# Shaping a minibinder against a VapC family toxin

Target, a bacterial VapC family toxin of a type II toxin-antitoxin system: MKDRVLIDTDIVLLIQRGNVIATNYALDYIATFDRLSFTELTWYEIVRGYRISGVYQQLDTFESFCQNCDILSLDRKSLDCAANIYADLRKCGELIGEVDILIAGIAIANGMGVATGNVKHFARINGLHVENWAL

Starting binder, 68 residues: YIEKAAEAIRQNPNGVILLKKLLPMFKLQLEDVKNSEPKSEKDRKEKEKHIRELIGLIEMVEKILAEQ

The two are predicted to dock like this:
């Protein structure tokens, strides 16, 4: 039984670069769930990188790819989930990066797991299903 | 590997559409990697591996799309 996941920024980048492992996971996922999912935070991180580099052809192809993905919003429900994650991690001294906490909040608010190459960070979050799409 | 996932995608219209969107991205990436300057022997070997993987991926995607 497969789980719905959103993919974090490092996995989207691996797919764009033709990484065979990440691409295979993505194709297998789509065969079951029809569409990849990621967050507006990931969209922002990738787009700002393209604007710095001035690679507008790559930006255009990325935007075309995005038209066939589910891009999840950072809403109040997601922020409430992220705030709970932050508090839990802060109390036990296991704090991770702000963007990772926000992505996890979106995932939990939508009943989804996270696909990442940085499992150690997301594994600290109780109740979050985590998959490694880089290995 | 990729071939098993590719077989499942052939019958999924959303998967075929996504492959259409990925193909130009892979081609642009291939050109970027070909034009990159490796800084070490390790980087050169990674560049060669990356090129081989992209070519194989592009060929597989092109084959699937041609079948549509």
């Amino acid at each position: 039984m497969k789980d719905r996941v959103l993919i974090d920024t490092d996995i989207v980048l691996l797919i764009q670069r033709g990484n065979v492992i990440a691409t295979n996971y993505a194709l297998d996922y789509i065969a079951t769930f029809d569409r990849l999912s990621f967050t507006e935070l990931t969209w922002y991180e990738i787009v700002r990188g393209y604007r710095i580099s001035g690679v507008y052809q790559q930006l255009d192809t990325f935007e075309s790819f995005c038209q066939n993905c589910d891009i999840l919003s950072l809403d109040r429900k997601s922020l409430d989930c992220a705030a709970n994650i932050y508090a839990d991690l802060r109390k036990c001294g296991e704090l991770i990066g702000e963007v990772d906490i926000l992505i996890a909040g979106i995932a939990i608010a939508n009943g989804m797991g996270v696909a990442t190459g940085n499992v150690k960070h997301f594994a600290r979050i109780n109740g979050l299903h985590v998959e490694n799409w880089a290995l | 590997y990729i071939e098993k996932a590719a077989e499942a995608i052939r019958q999924n219209p959303n998967g075929v559409i996504l492959l259409k969107k990925l193909l130009p991205m892979f081609k642009l990436q291939l050109e970027d990697v070909k034009n990159s300057e490796p800084k070490s022997e390790k980087d050169r070997k990674e560049k060669e591996k990356h090129i081989r993987e992209l070519i194989g991926l592009i060929e597989m995607v092109e084959k699937i799309l041609a079948e549509q």

The site is largely helical. The binder's first helix lies along target Asn24, Leu27 and Ala31, its second runs from target Asp34 past Phe65 to Gln58, and its third meets target Gly18, Val20 and Thr23.

All structures here are computed, so read every effect on binding as a prediction, not a measurement. Each step makes two replacements in the binder and is compared with the running best, initially the starting sequence.

## Step 1

Problem: What do Y1L and F26L do to binding?

Solution: The pair is predicted to be neutral and is not kept. Binder Tyr1 only grazes target Asn24, so it has little to lose. Binder Phe26 rests on target Gly18, whereas leucine just brushes that area, suggesting the ring is dispensable.

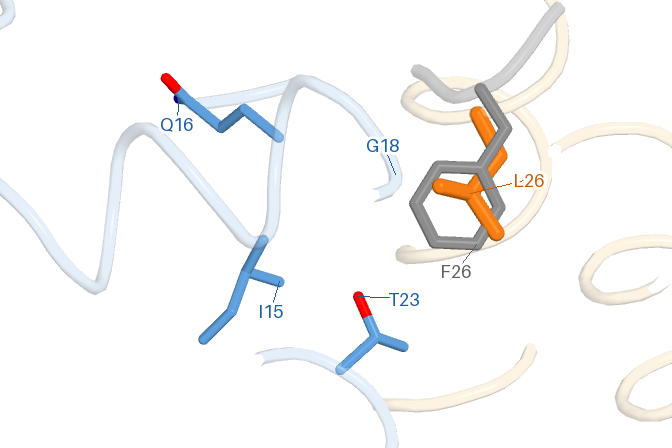
F26L near target Ile15, Gln16, Gly18 and Thr23, with the old side chain gray, the new one orange and target residues blue. Throughout, dashed lines are the polar contacts of just the one model drawn; the text goes by what most predictions agree on, which may be fewer bonds.

## Step 2

Problem: How does the start of helix 2 respond to N14Q and G15I?

Solution: No real change is predicted, and the running best stays. Binder Gln14 touches target Asp34 as asparagine does. Isoleucine at binder position 15 reaches target Ala31, but contacts fade in helices 1 and 3, perhaps offsetting that addition.

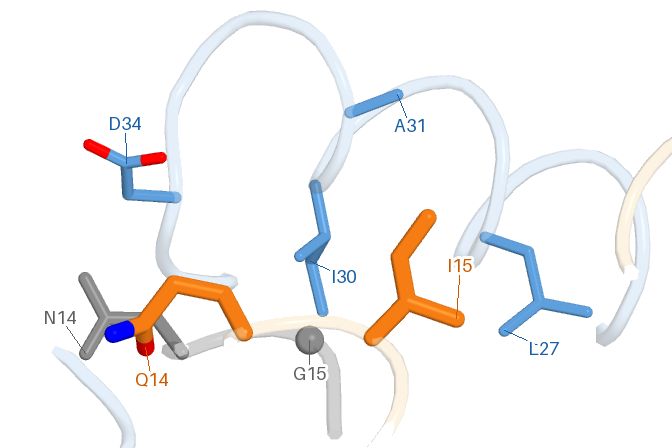
N14Q and G15I beside target Leu27, Ile30, Ala31 and Asp34.

## Step 3

Problem: What follows from G15A with I17E?

Solution: This is a predicted gain and becomes the running best. Binder Ala15 settles against target Ile30, which glycine hardly reaches. Binder position 17 skims target Asn68 before and after. Alanine may fill a small gap and steady the helix, while glutamate may suit an exposed position, but their effects cannot be separated.

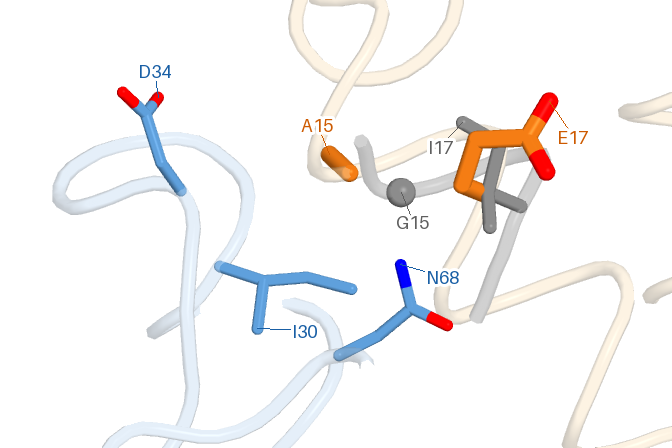
G15A and I17E with target Ile30, Asp34 and Asn68.

## Step 4

Problem: Do valines suit the binder in A8V and L28V?

Solution: The pair is expected to hurt and is dropped. Binder Val8 still meets target Ala31, and binder Val28 keeps target Gln57 and Gln58 while adding Thr61. These contacts do not explain the loss; valine's weaker preference for helices might.

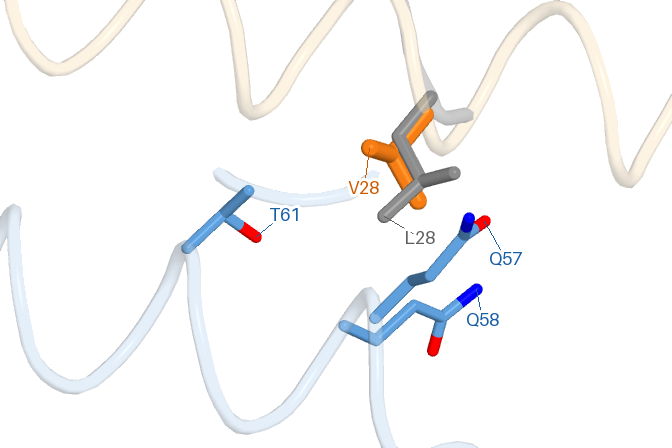
L28V facing target Gln57, Gln58 and Thr61.

## Step 5

Problem: What happens with M25T and M60W?

Solution: A large loss is predicted, so neither is kept. Binder Met25 spans target Gln16 and Phe65; the shorter threonine hydrogen-bonds to target Thr61 but gives up Phe65. Binder Trp60 retains methionine's contact with target Leu27, yet helix 1 loses target Ile30 and Ala31. Lost nonpolar cover or added bulk could be responsible.

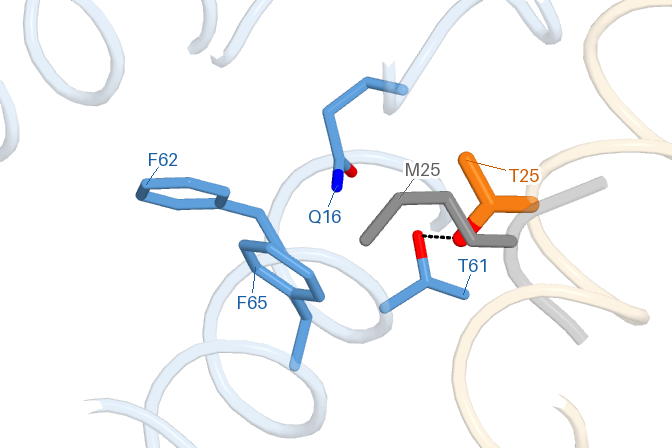
M25T among target Gln16, Thr61, Phe62 and Phe65.

## Step 6

Problem: How does helix 2 take E17P and L18F?

Solution: The variant is a poorer predicted binder and is set aside. Binder Phe18 keeps leucine's nonpolar partners, target Ile30, Leu36 and Phe65, but loses Asn68. Binder position 17 remains peripheral. Proline may strain the helix, or the ring may fit less well.

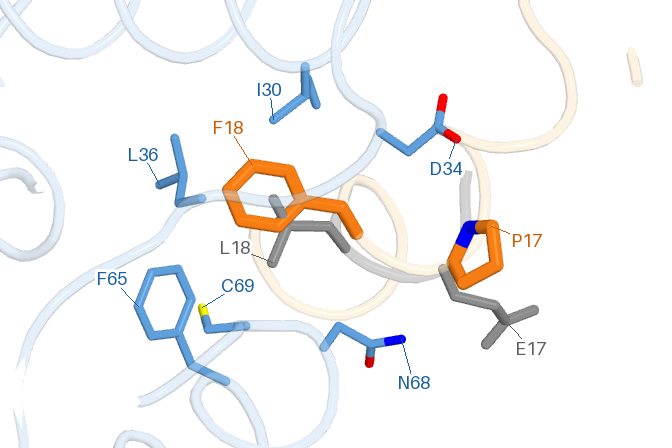
L18F and E17P near target Ile30, Asp34, Leu36, Phe65, Asn68 and Cys69.

## Step 7

Problem: What is the effect of L19W plus K21L?

Solution: The pair is predicted to be strongly deleterious and is discarded. The variant has no reliable modeled placement, so its contacts are unknown. In the running best, binder Lys21 hydrogen-bonds to target Ser64 and Asn68, which leucine's side chain cannot do. Tryptophan might also crowd the spot where binder Leu19 grazes target Leu27.

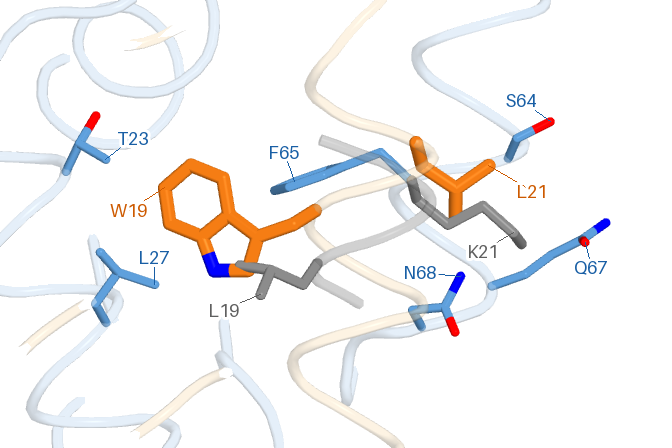
K21L and L19W with target Thr23, Leu27, Ser64, Phe65, Gln67 and Asn68.

## Step 8

Problem: How do the polar replacements L28Q and L54D fare?

Solution: They give a large predicted loss, leaving the running best unchanged. Binder Leu28 leans on target Gln57 and Gln58, whereas glutamine finds no lasting partner. Binder Asp54, like leucine, only skims target Gly18. Removing two leucines may weaken both the interface and the binder's own packing.

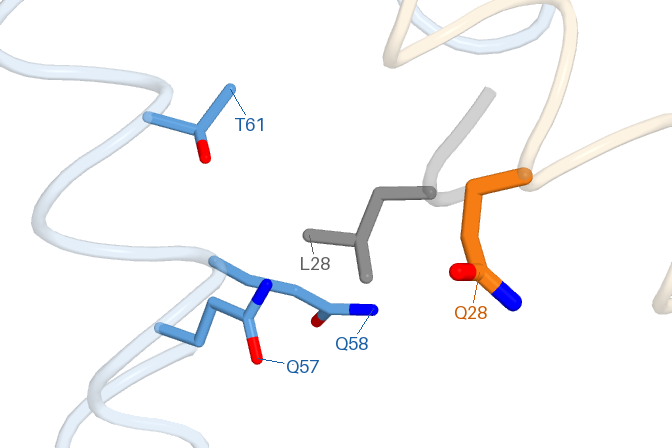
L28Q opposite target Gln57, Gln58 and Thr61.

## Step 9

Problem: Does acid length matter in E17D and D32E?

Solution: The predicted effect is neutral, and neither is adopted. Binder Glu32 preserves aspartate's hydrogen bond to target Gln58, and binder Asp17 stays on the fringe of target Asn68. Both positions appear to accept either acid.

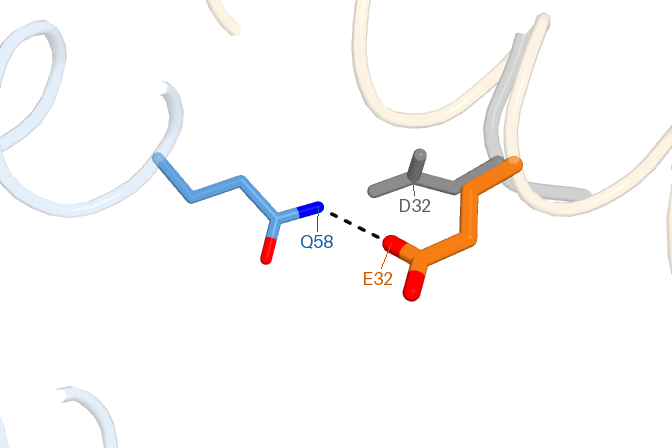
D32E next to target Gln58.

## Step 10

Problem: What comes of N12P and K21Y?

Solution: These are expected to hurt greatly and are not retained. Binder Pro12 touches target Ala31 but cannot supply asparagine's hydrogen bond to target Asp34. Binder Tyr21 covers target Ser64, Phe65 and Asn68 without lysine's hydrogen bonds. Surface contact seems a poor substitute for polar pairing at one or both positions.

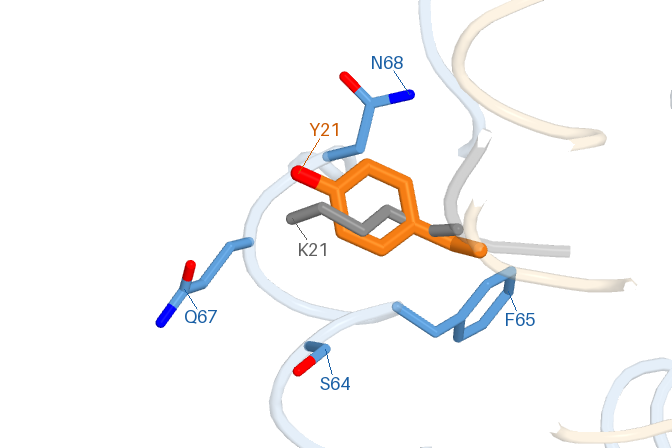
K21Y against target Ser64, Phe65, Gln67 and Asn68.

## Step 11

Problem: What do H50N and L57N change in helix 3?

Solution: Predicted binding is about the same, so the running best stands. Binder Asn50 loses histidine's hydrogen bond to the backbone of target Arg17. Binder Asn57 gives up leucine's contact with target Val20, keeps Thr23 and bonds to the Gly18 backbone. The new bond may compensate for the losses.

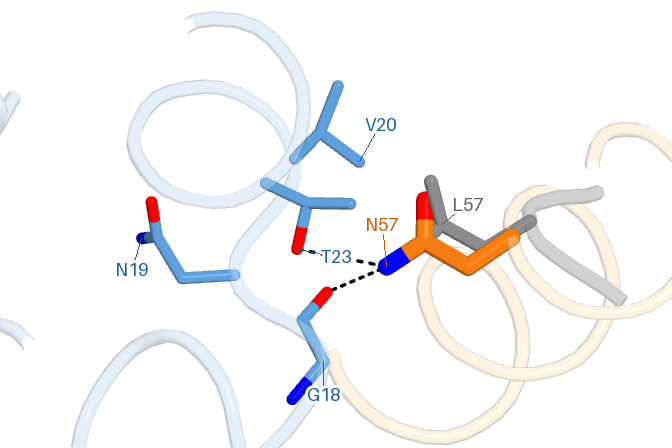
L57N beside target Gly18, Asn19, Val20 and Thr23.

## Step 12

Problem: How does the same helix handle L54R and L57K?

Solution: The result is a far poorer predicted binder and is dropped. Its position on the target is too uncertain to assign contacts. In the running best, these binder leucines lie near target Arg17 and Gly18. Long, positive side chains may be hard to bury there or be repelled by that arginine.

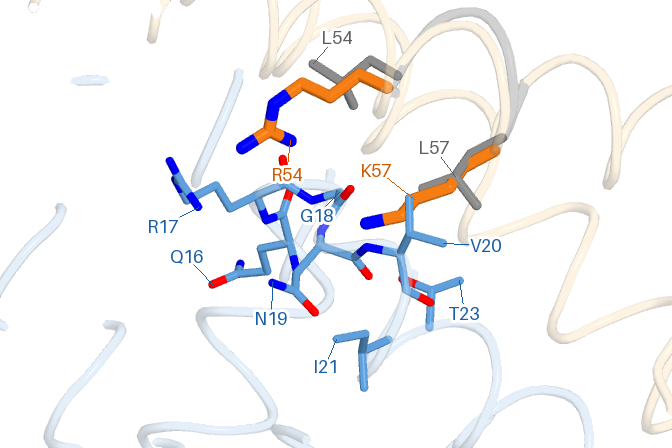
L57K and L54R, with the variant laid onto the earlier design's pose, near target Gln16 through Ile21 and Thr23.

## Step 13

Problem: What results from A15T with K21M?

Solution: A large predicted loss rules out this pair. Binder Thr15 meets target Leu27 instead of Ile30. Binder Met21 touches target Ser64 but loses Phe65 and lysine's hydrogen bonds. All three variants lacking Lys21 fare badly, which suggests its amine matters, although each carries a second replacement.

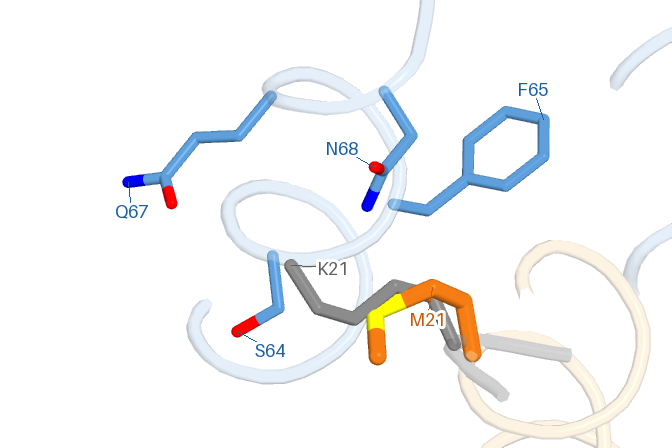
K21M near target Ser64, Phe65, Gln67 and Asn68.

## Step 14

Problem: What do I9L and E53R bring?

Solution: They are predicted to be highly deleterious and are left behind. Binder Ile9 touches target Leu27, Ile30 and Ala31, while leucine reaches only Leu27. Binder Arg53 loses glutamate's contact with target Val20. Side-chain shape at position 9 may matter, as may the charge reversal.

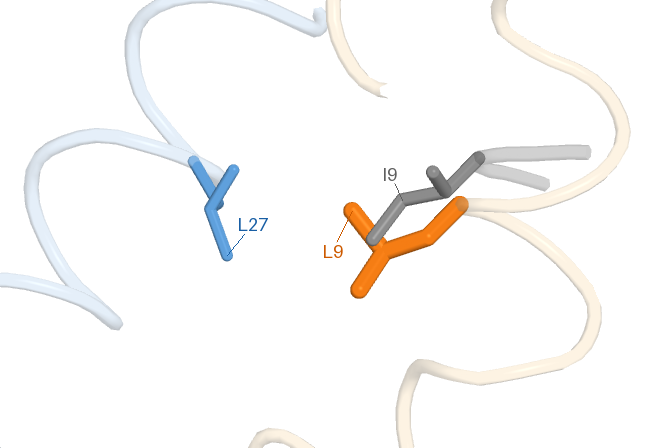
I9L by target Leu27, with the old binder laid onto the new pose.

## Step 15

Problem: How does helix 1 fare with A5S and I9T?

Solution: A loss is predicted, and the running best holds. Binder Ser5 adds a hydrogen bond to target Asn24 that alanine lacks. Binder Thr9, however, loses target Ile30 and Ala31 and scarcely reaches Leu27. As in step 14, uncovering this nonpolar patch is a plausible cause.

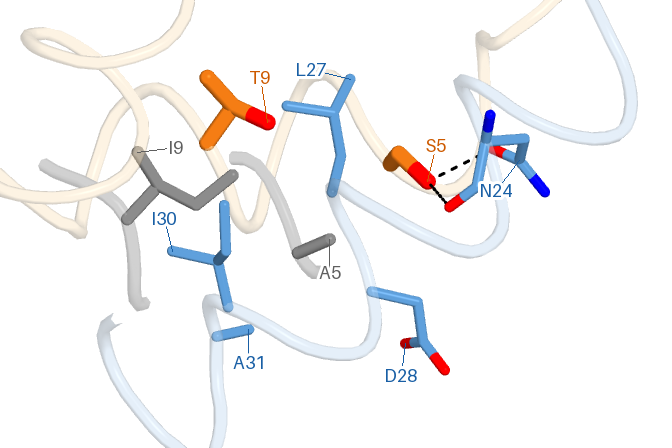
I9T and A5S along target Asn24, Leu27, Asp28, Ile30 and Ala31.

## Step 16

Problem: What is the outcome of N12S and L22I?

Solution: The pair is predicted to be beneficial and becomes the running best. Binder Ser12 keeps the hydrogen bond to target Asp34, and binder Ile22 stays against target Phe65. Nearby, binder Asn14 gains backbone hydrogen bonds to target Asp34 and Asn68 and touches Arg35. A subtly better fit may explain this, though neither replacement is tested alone.

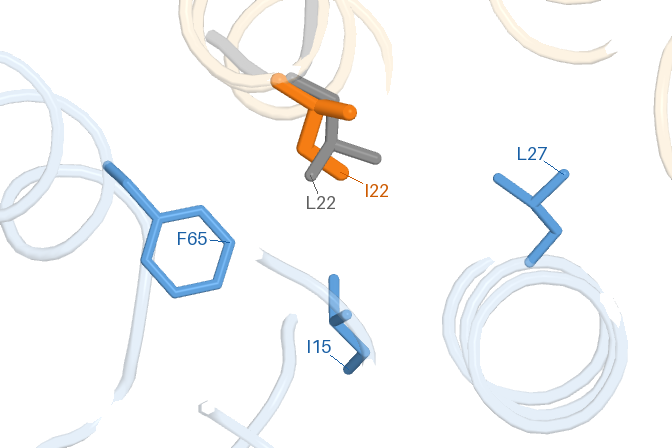
L22I with target Ile15, Leu27 and Phe65.

## Step 17

Problem: How do Q29E and D32I affect binding?

Solution: They are expected to make little difference and are not carried forward. Binder Glu29 rests against target Arg17 as glutamine does, with no evident benefit from its charge. Binder Ile32 trades the hydrogen bond to target Gln58 for simple contact, so that bond appears optional.

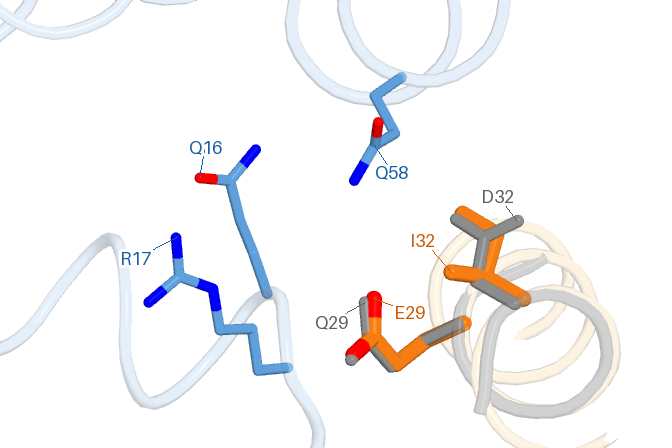
Q29E and D32I near target Gln16, Arg17 and Gln58.

## Step 18

Problem: What happens when E17V accompanies E53S?

Solution: The pair is expected to hurt and is not kept. Binder Val17 touches target Asn68 more firmly than glutamate, but binder Ser53 largely loses target Val20. Binder Ala15 and Leu18 also lose target Ile30 and Leu36, respectively. Lost contact or lost negative charge could contribute.

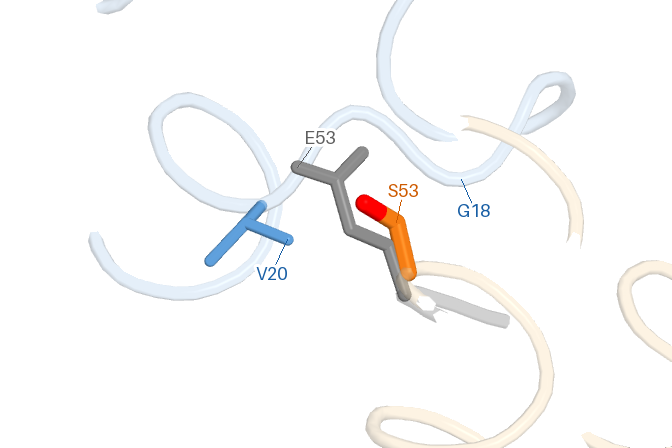
E53S beside target Gly18 and Val20.

## What this target wants

The overall best comes from step 16 and carries N12S, G15A, I17E and L22I. It is a far better predicted binder than the start, with a confidently modeled interface.

Final binder: YIEKAAEAIRQSPNAVELLKKILPMFKLQLEDVKNSEPKSEKDRKEKEKHIRELIGLIEMVEKILAEQ

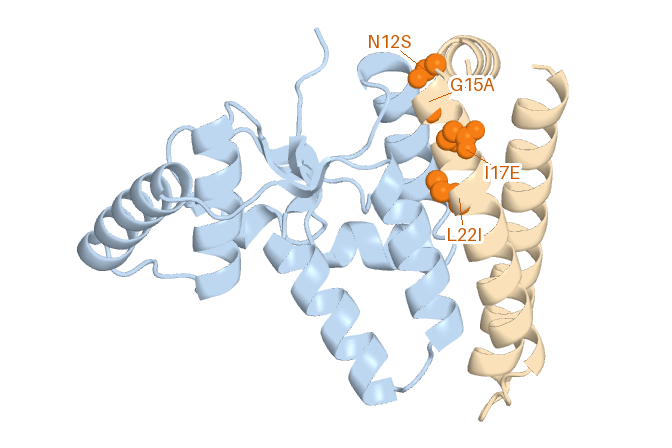
The final complex, with the target pale blue, the binder pale orange and side chains that differ from the start as orange spheres.

The predictions favor nonpolar cover over target Leu27, Ile30, Ala31, Leu36 and Phe65, supplied by binder Ile9, Ala15, Leu18, Ile22 and Met25, with binder Leu28 near target Gln57. They also favor a small hydrogen-bonding residue at binder position 12 facing target Asp34, and lysine at 21 facing target Ser64 and Asn68. Acids suit binder positions 17 and 53, while 26, 29, 32 and 50 tolerate the alternatives tried.

Because every replacement comes paired, the cautions are inferences. The predictions argue against replacing binder Ile9 or Lys21, shortening Met25, putting proline at 12 or 17, tryptophan at 19 or 60, or charged side chains in place of Leu54 and Leu57.